The target is guanylate kinase from an unclassified Chloroflexota bacterium.

Target sequence: MSSERGPRARRIALGAPGAMLVIISGPSGVGKDTIIAALRRRSRDPDYHYVVTCTTRGPRPGEVDGVSYHFLETGAFTALRDGGELLEWAEVHGNWYGTPRRQVVDALRAGRDVILKIDVQGAQAVKSRVPDALLVFLVPPSMEALFSRLRSRATETADELEVRQRNAAIELARQEDYDHVVVNETGQVDRTARRIDEIVAAERARHPRRRIRL

Starting minibinder: SDEGLTPPEQVAKFLKELFKIYFKGASEEFEIVKPLRVDNQPYLYTITFKNGEVSVEAEKLPQ

Backbone model:
Amino acid sequence: MSSERGPRARRIALGAPGAMLVIISGPSGVGKDTIIAALRRRSRDPDYHYVVTCTTRGPRPGEVDGVSYHFLETGAFTALRDGGELLEWAEVHGNWYGTPRRQVVDALRAGRDVILKIDVQGAQAVKSRVPDALLVFLVPPSMEALFSRLRSRATETADELEVRQRNAAIELARQEDYDHVVVNETGQVDRTARRIDEIVAAERARHPRRRIRL
Amino acid sequence: SDEGLTPPEQVAKFLKELFKIYFKGASEEFEIVKPLRVDNQPYLYTITFKNGEVSVEAEKLPQ
């Protein structure tokens, strides 16, 4: 009876009525960070809570620990993962990313809609655990535009890029419930952000008393 | 060539290109059916692999 006796009971947390968990996802290079920045520039009351993701990736120029990401060493990340402190996690391009669960719970209980930027693998994991999460999948204006951006960033070979896109297709094929898709047109970042706000408002109107379980 | 495409047509073109990668090397026929909301409008997408080719059709659904 040894292996089944250890785990602490996991509590189910409920968000405030109408508060939503909004997942912004899409293929690498689609412009997720640009859209998040555009959402932040929009006036809103209450403001969204933007999740500060944990990562094992090193910070880039201009990134600030605790603001852009929680930049962790691998051992610290693993401790959070194994301790049940992450809502979801995934490895993307050799680096780990994870969503700090407590941050999401606290914001939803405070009545704020939560924006969670994650890749397609993480989005599947969250949606499986939190079926009422609102998934918004960003689509580039063309596959050529997507590949051009990724090649210009030039950290990967053509073969590595093909593998990542195959993995994105596999994940998309398995996810029955990507509810919303928004095309992120070149030069139309503010329109894309406005579309996301409209989707959130429409979904709240459909389910004003729903409480997110996580 | 993507100029003048509606959002649901852009999504169809994206899915076609993405699933060409997914089906690379496949010899069997497949069909994947995905209900999606494109800019909050409901569509049914059918992704078909047949005779070595990917095709994607979109049907607008009632609200």

All structures and binding changes described here came from computational prediction, and none was observed experimentally.

The first mutant, Q10→K + K34→L, had far lower predicted affinity than the starting design and could not be placed reliably on the target. Binder Q10, in the helix, had hydrogen-bonded to target E185, and K34, in the first strand, to the backbone of target L172 and Q175. A leucine side chain cannot make such bonds, which may explain the loss, though the two changes were not separated.

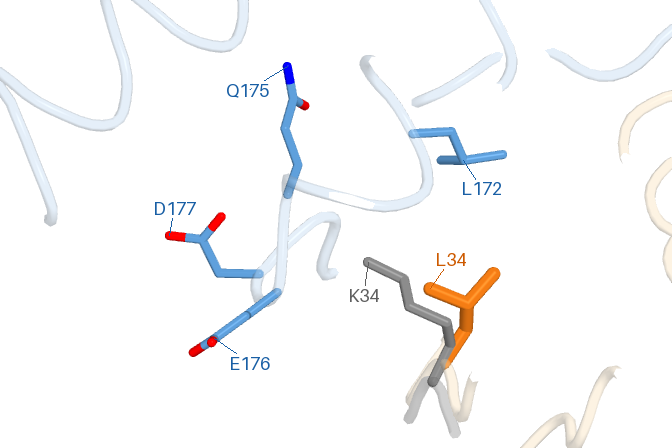
K34→L overlaid on the parent's pose near target L172 and Q175, with the old side chain gray, the new one orange and target residues blue. Each close-up shows one of several predicted models, with close polar atoms joined by dashes; some don't hold up in repeat predictions, and the text doesn't count them.

With F19→E + Y22→W, predicted affinity also fell sharply, and no dependable complex emerged. In the binder's helix, F19 had rested against target A169 and A173, while Y22 touched A169 and I170 and made a backbone hydrogen bond to R166. A charge beside these nonpolar residues or a bulkier ring could each have spoiled the fit.

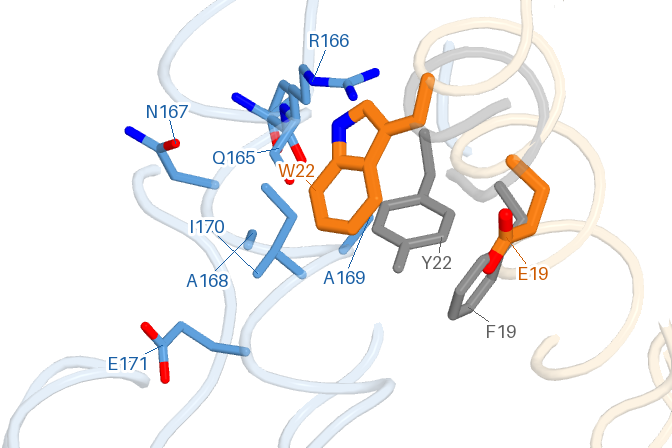
F19→E + Y22→W overlaid on the parent's pose beside target R166, A169 and I170.

D39→L alone lowered predicted affinity greatly, leaving the binding position uncertain. This binder loop residue had made a salt bridge with target R195 and a backbone hydrogen bond with V181. Leucine keeps the backbone groups but lacks the charge, so the missing salt bridge was a plausible cause.

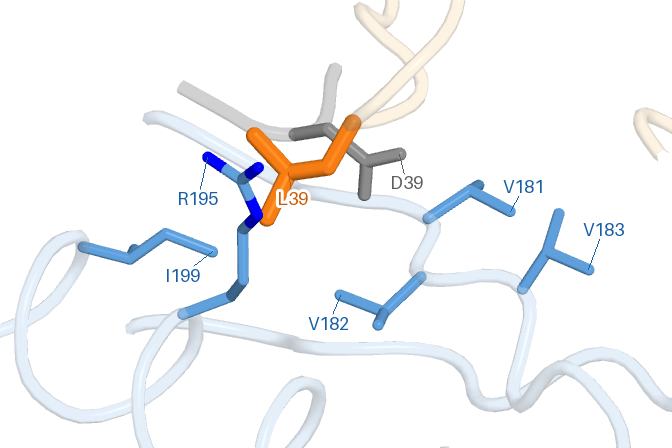
D39→L near target V181 and R195.

R37→L raised predicted affinity. In the binder's first strand, the arginine had sat close to the like charge of target R206. Leucine kept the backbone hydrogen bonds to target D179 and V181 and lay against Y178 as well as H180, probably replacing repulsion with nonpolar contact. In the helix, binder F14 and E17 gained contact with target F147, and E17 formed a salt bridge with R151, while binder L18 left target Q165 and A169. This mutant became the parent sequence.

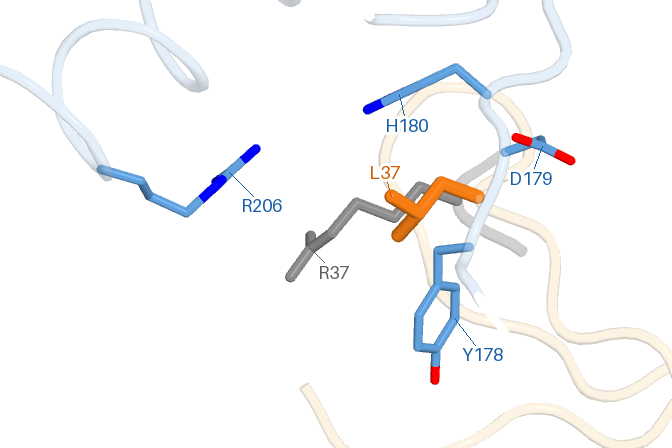
R37→L among target Y178, D179, H180 and R206.

S1→W + Q10→K left predicted affinity about the same. At the binder's N-terminus, a backbone hydrogen bond to target E144 gave way to tryptophan contacts with S142 and E144. Binder K10 stayed against target V183 and added a salt bridge with E185. The new contacts brought no net gain, and neither change was kept.

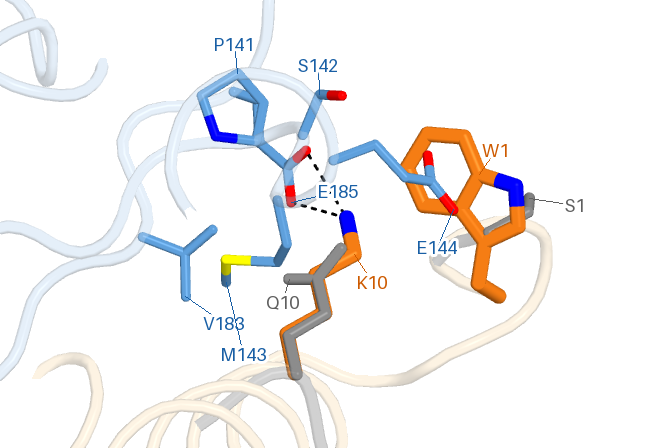
S1→W + Q10→K near target S142, E144, V183 and E185.

Predicted affinity was much lower for L18→Q + P35→G, which had no well-defined bound position. Binder L18 had met target F147 from the helix, and P35 had lain against target E176 and Y178 from the strand. Glutamine puts a polar group at a hydrophobic contact, while glycine removes a side chain and loosens the backbone. Either could have been responsible.

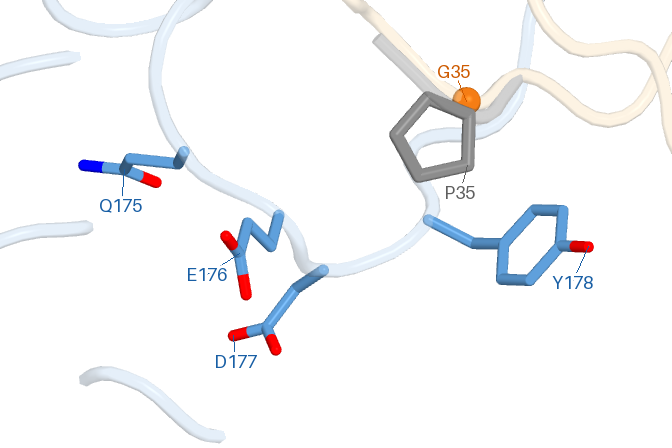
P35→G overlaid on the parent's pose beside target E176 and Y178.

The conservative change E17→D caused a large drop in predicted affinity, and the complex could not be modelled with confidence. Binder E17 had lain along target F147 while forming its salt bridge with R151. Aspartate has the same charge but is one carbon shorter and less suited to a helix, so reach or helix stability may have mattered.

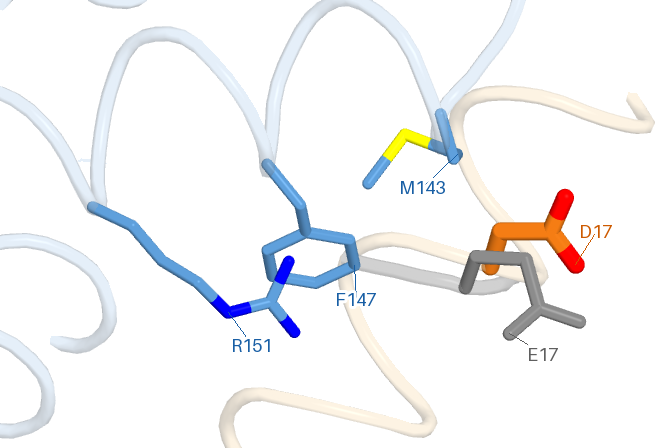
E17→D near target M143, F147 and R151.

V33→K + K34→I + P35→K, three neighboring changes in the binder's strand, gave far lower predicted affinity and no reliable placement. V33 had only grazed target A173, and P35 had touched E176 and Y178. K34 had done much more, hydrogen-bonding to the backbone of target L172, Q175 and D177 and forming a salt bridge with D179. As in the first mutant, a hydrophobic residue had replaced this lysine, making K34→I the leading suspect without proving it.

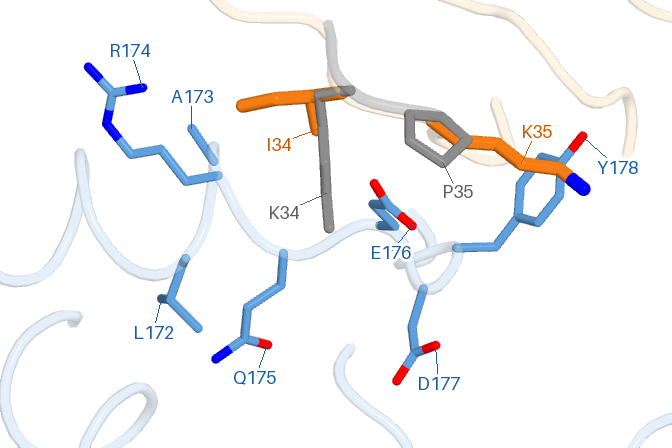
K34→I + P35→K overlaid on the parent's pose along target L172 to Y178.

For Q63→D, predicted affinity was far below that of the parent sequence, and the bound position was unresolved. The binder's C-terminal glutamine had made no consistent contact with the target, so the contacts did not explain this result.

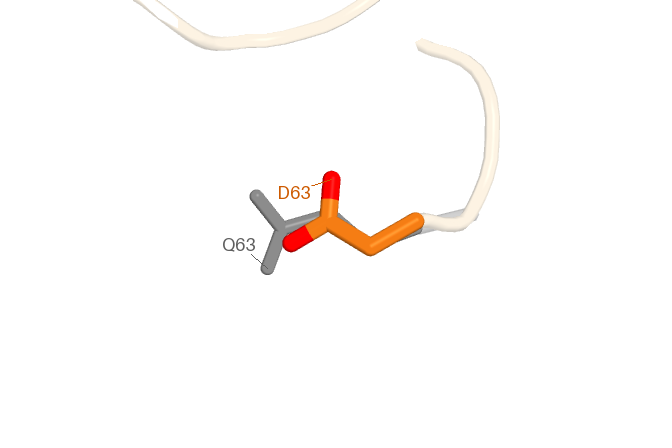
Q63→D overlaid on the parent's pose, with no target residue near enough to be drawn.

E17→R + F30→H likewise lowered predicted affinity steeply and yielded no trustworthy complex. The first change put a positive charge where the binder's glutamate had paired with target R151. Binder F30, in the strand, had only brushed target R174. The charge reversal seemed the likelier cause, since E17→D had already shown this position to be sensitive, but F30→H was not tested alone.

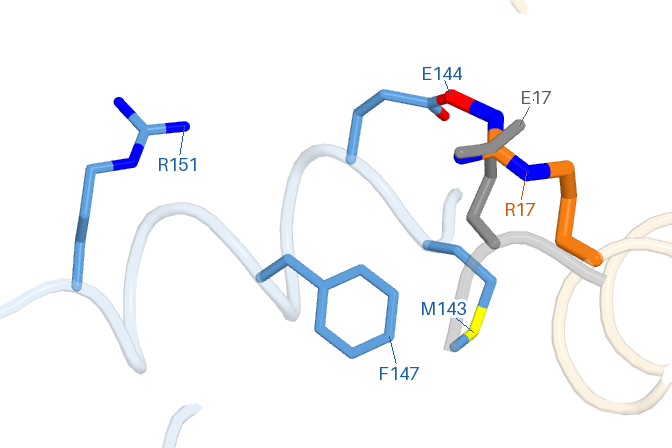
E17→R near target E144, F147 and R151.

On its own, S1→W gave much lower predicted affinity, with no settled position on the target. Binder S1 had made a backbone hydrogen bond to target E144. The same change had been tolerated alongside Q10→K, suggesting that the salt bridge from K10 had compensated. The contacts did not show why a terminal residue should matter so much.

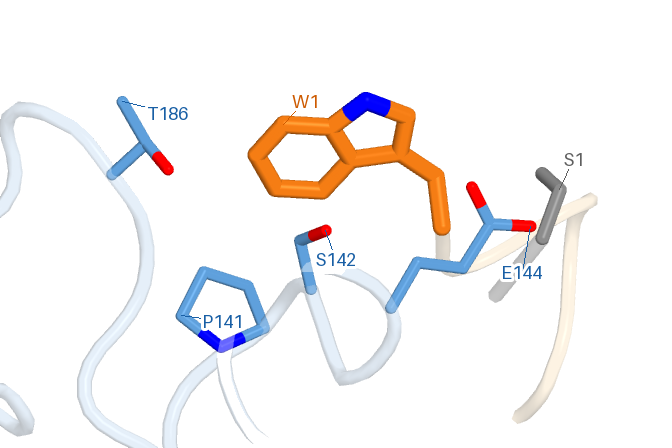
S1→W overlaid on the parent's pose near target S142 and E144.

Predicted affinity rose with V33→K + P35→K + N40→D. Binder K35 kept the contact with target Y178, hydrogen-bonded to the backbone of E176 and made a backbone-to-backbone bond with D179. Unlike proline, lysine has a backbone NH to donate, which may have improved the strand pairing. K33 still only skimmed target A173, and D40, in the following loop, came lightly against target R195 and I199 as well as H180. No single change could be credited, but the two new lysines had also appeared with K34→I, which strengthened the case for keeping K34. All three changes entered the parent sequence.

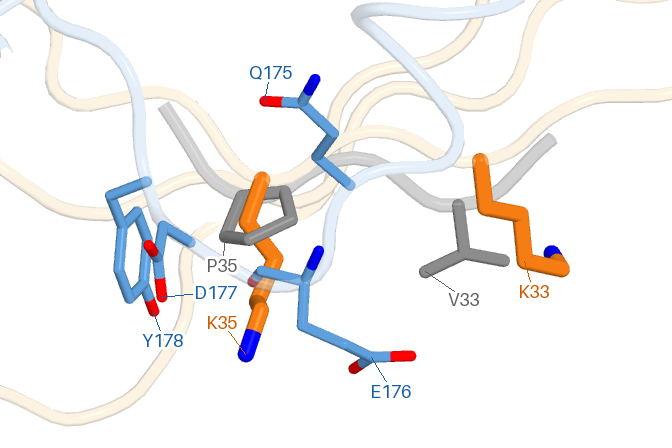
V33→K + P35→K with target Q175, E176, D177 and Y178.

The reversion L37→R lowered predicted affinity. Binder R37 again approached target R206, and it lost both the contact with Y178 and the backbone bond to D179. The whole binder shifted, taking its V11 off target V181 and its F14 off P27 and F147. This supported the inference that the site suits a nonpolar side chain better than a positive one, and leucine stayed.

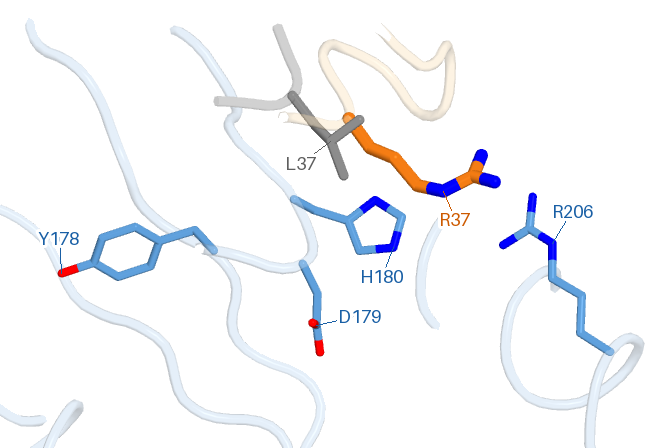
L37→R among target Y178, D179, H180 and R206.

D2→H + L36→I + L61→V had far lower predicted affinity. Near the binder's N-terminus, H2 gained a hydrogen bond to the backbone of target P141. In the strand, however, I36 kept only target V181, whereas leucine had also reached D179, and near the C-terminus V61 almost lost touch with target Y178. Binder I21 and K24 also left target E162 and E156, respectively. Poorer packing by the two β-branched residues may have contributed, though neither was tested separately.

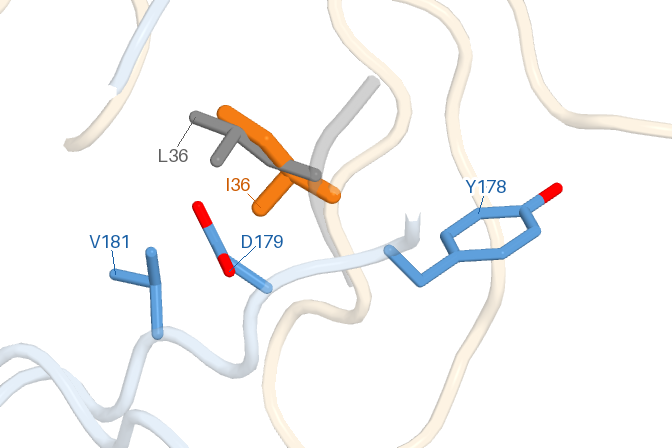
L36→I beside target Y178, D179 and V181.

P7→D + Q10→K gave higher predicted affinity. At the start of the binder's helix, D7 sat more fully against target V183 than proline had, despite lying near the like charge of E185. K10 formed a salt bridge with that glutamate, perhaps offsetting the repulsion, and binder Y22 regained its backbone hydrogen bond to target R166. Q10→K had earlier been part of a neutral pair and a much weaker one, so the predicted gain could not be assigned to it alone. Both changes were kept.

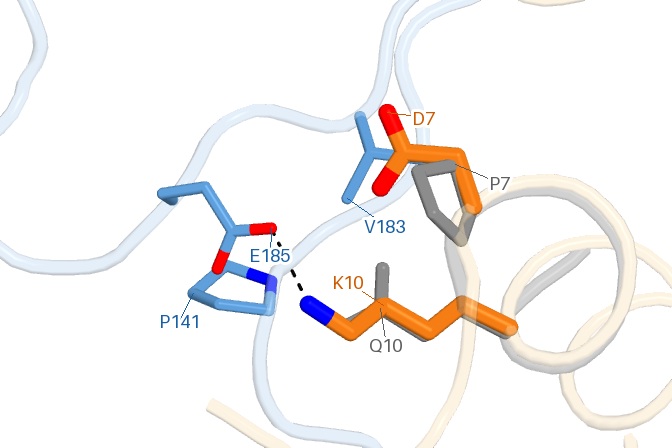
P7→D + Q10→K near target V183 and E185.

This mutant was the best design overall. It carried P7→D + Q10→K + V33→K + P35→K + R37→L + N40→D, and had a confidently modelled interface and far higher predicted affinity than the starting design.

Final minibinder: SDEGLTDPEKVAKFLKELFKIYFKGASEEFEIKKKLLVDDQPYLYTITFKNGEVSVEAEKLPQ

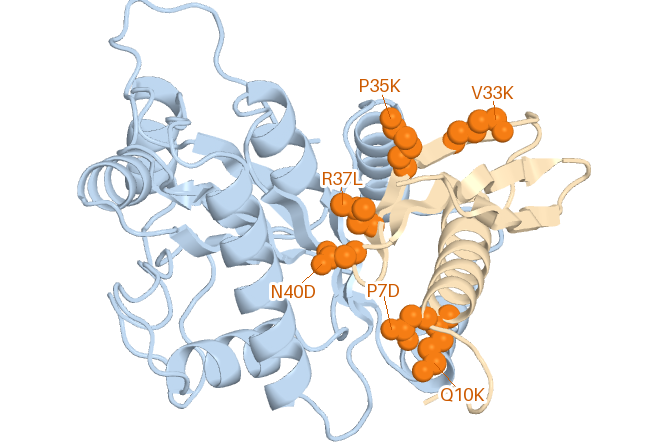
The whole final complex, with the target pale blue, the binder pale orange and the side chains that differ from the start as orange spheres.

Overall, the predictions favored a binder strand that paired with the backbone of target D179 and V181. Along it they favored lysine at binder 34 for the target's 172–177 backbone and D179, a residue with a free backbone NH at 35, and leucines at 36 and 37 against target V181, Y178 and H180. Binder L61 added cover for Y178. Acidic residues in the following loop suited target R195, whose salt bridge passed from binder D39 to D40 in the final model.

In the helix, the favored designs set hydrophobic F14, L18 and I21 around target F147, with glutamate at binder 17 reaching target R151 and lysine at 10 facing target E185. The predictions disfavored a positive charge at binder 37, a shorter side chain at 17 and leucine at 39. On the weaker evidence of combined changes, they also disfavored a hydrophobic residue at 34, a positive one at 17, polar or charged replacements at 18 and 19, and β-branched ones at 36 and 61. Even the binder's termini called for caution, since single changes there sharply lowered predicted affinity despite few or no contacts.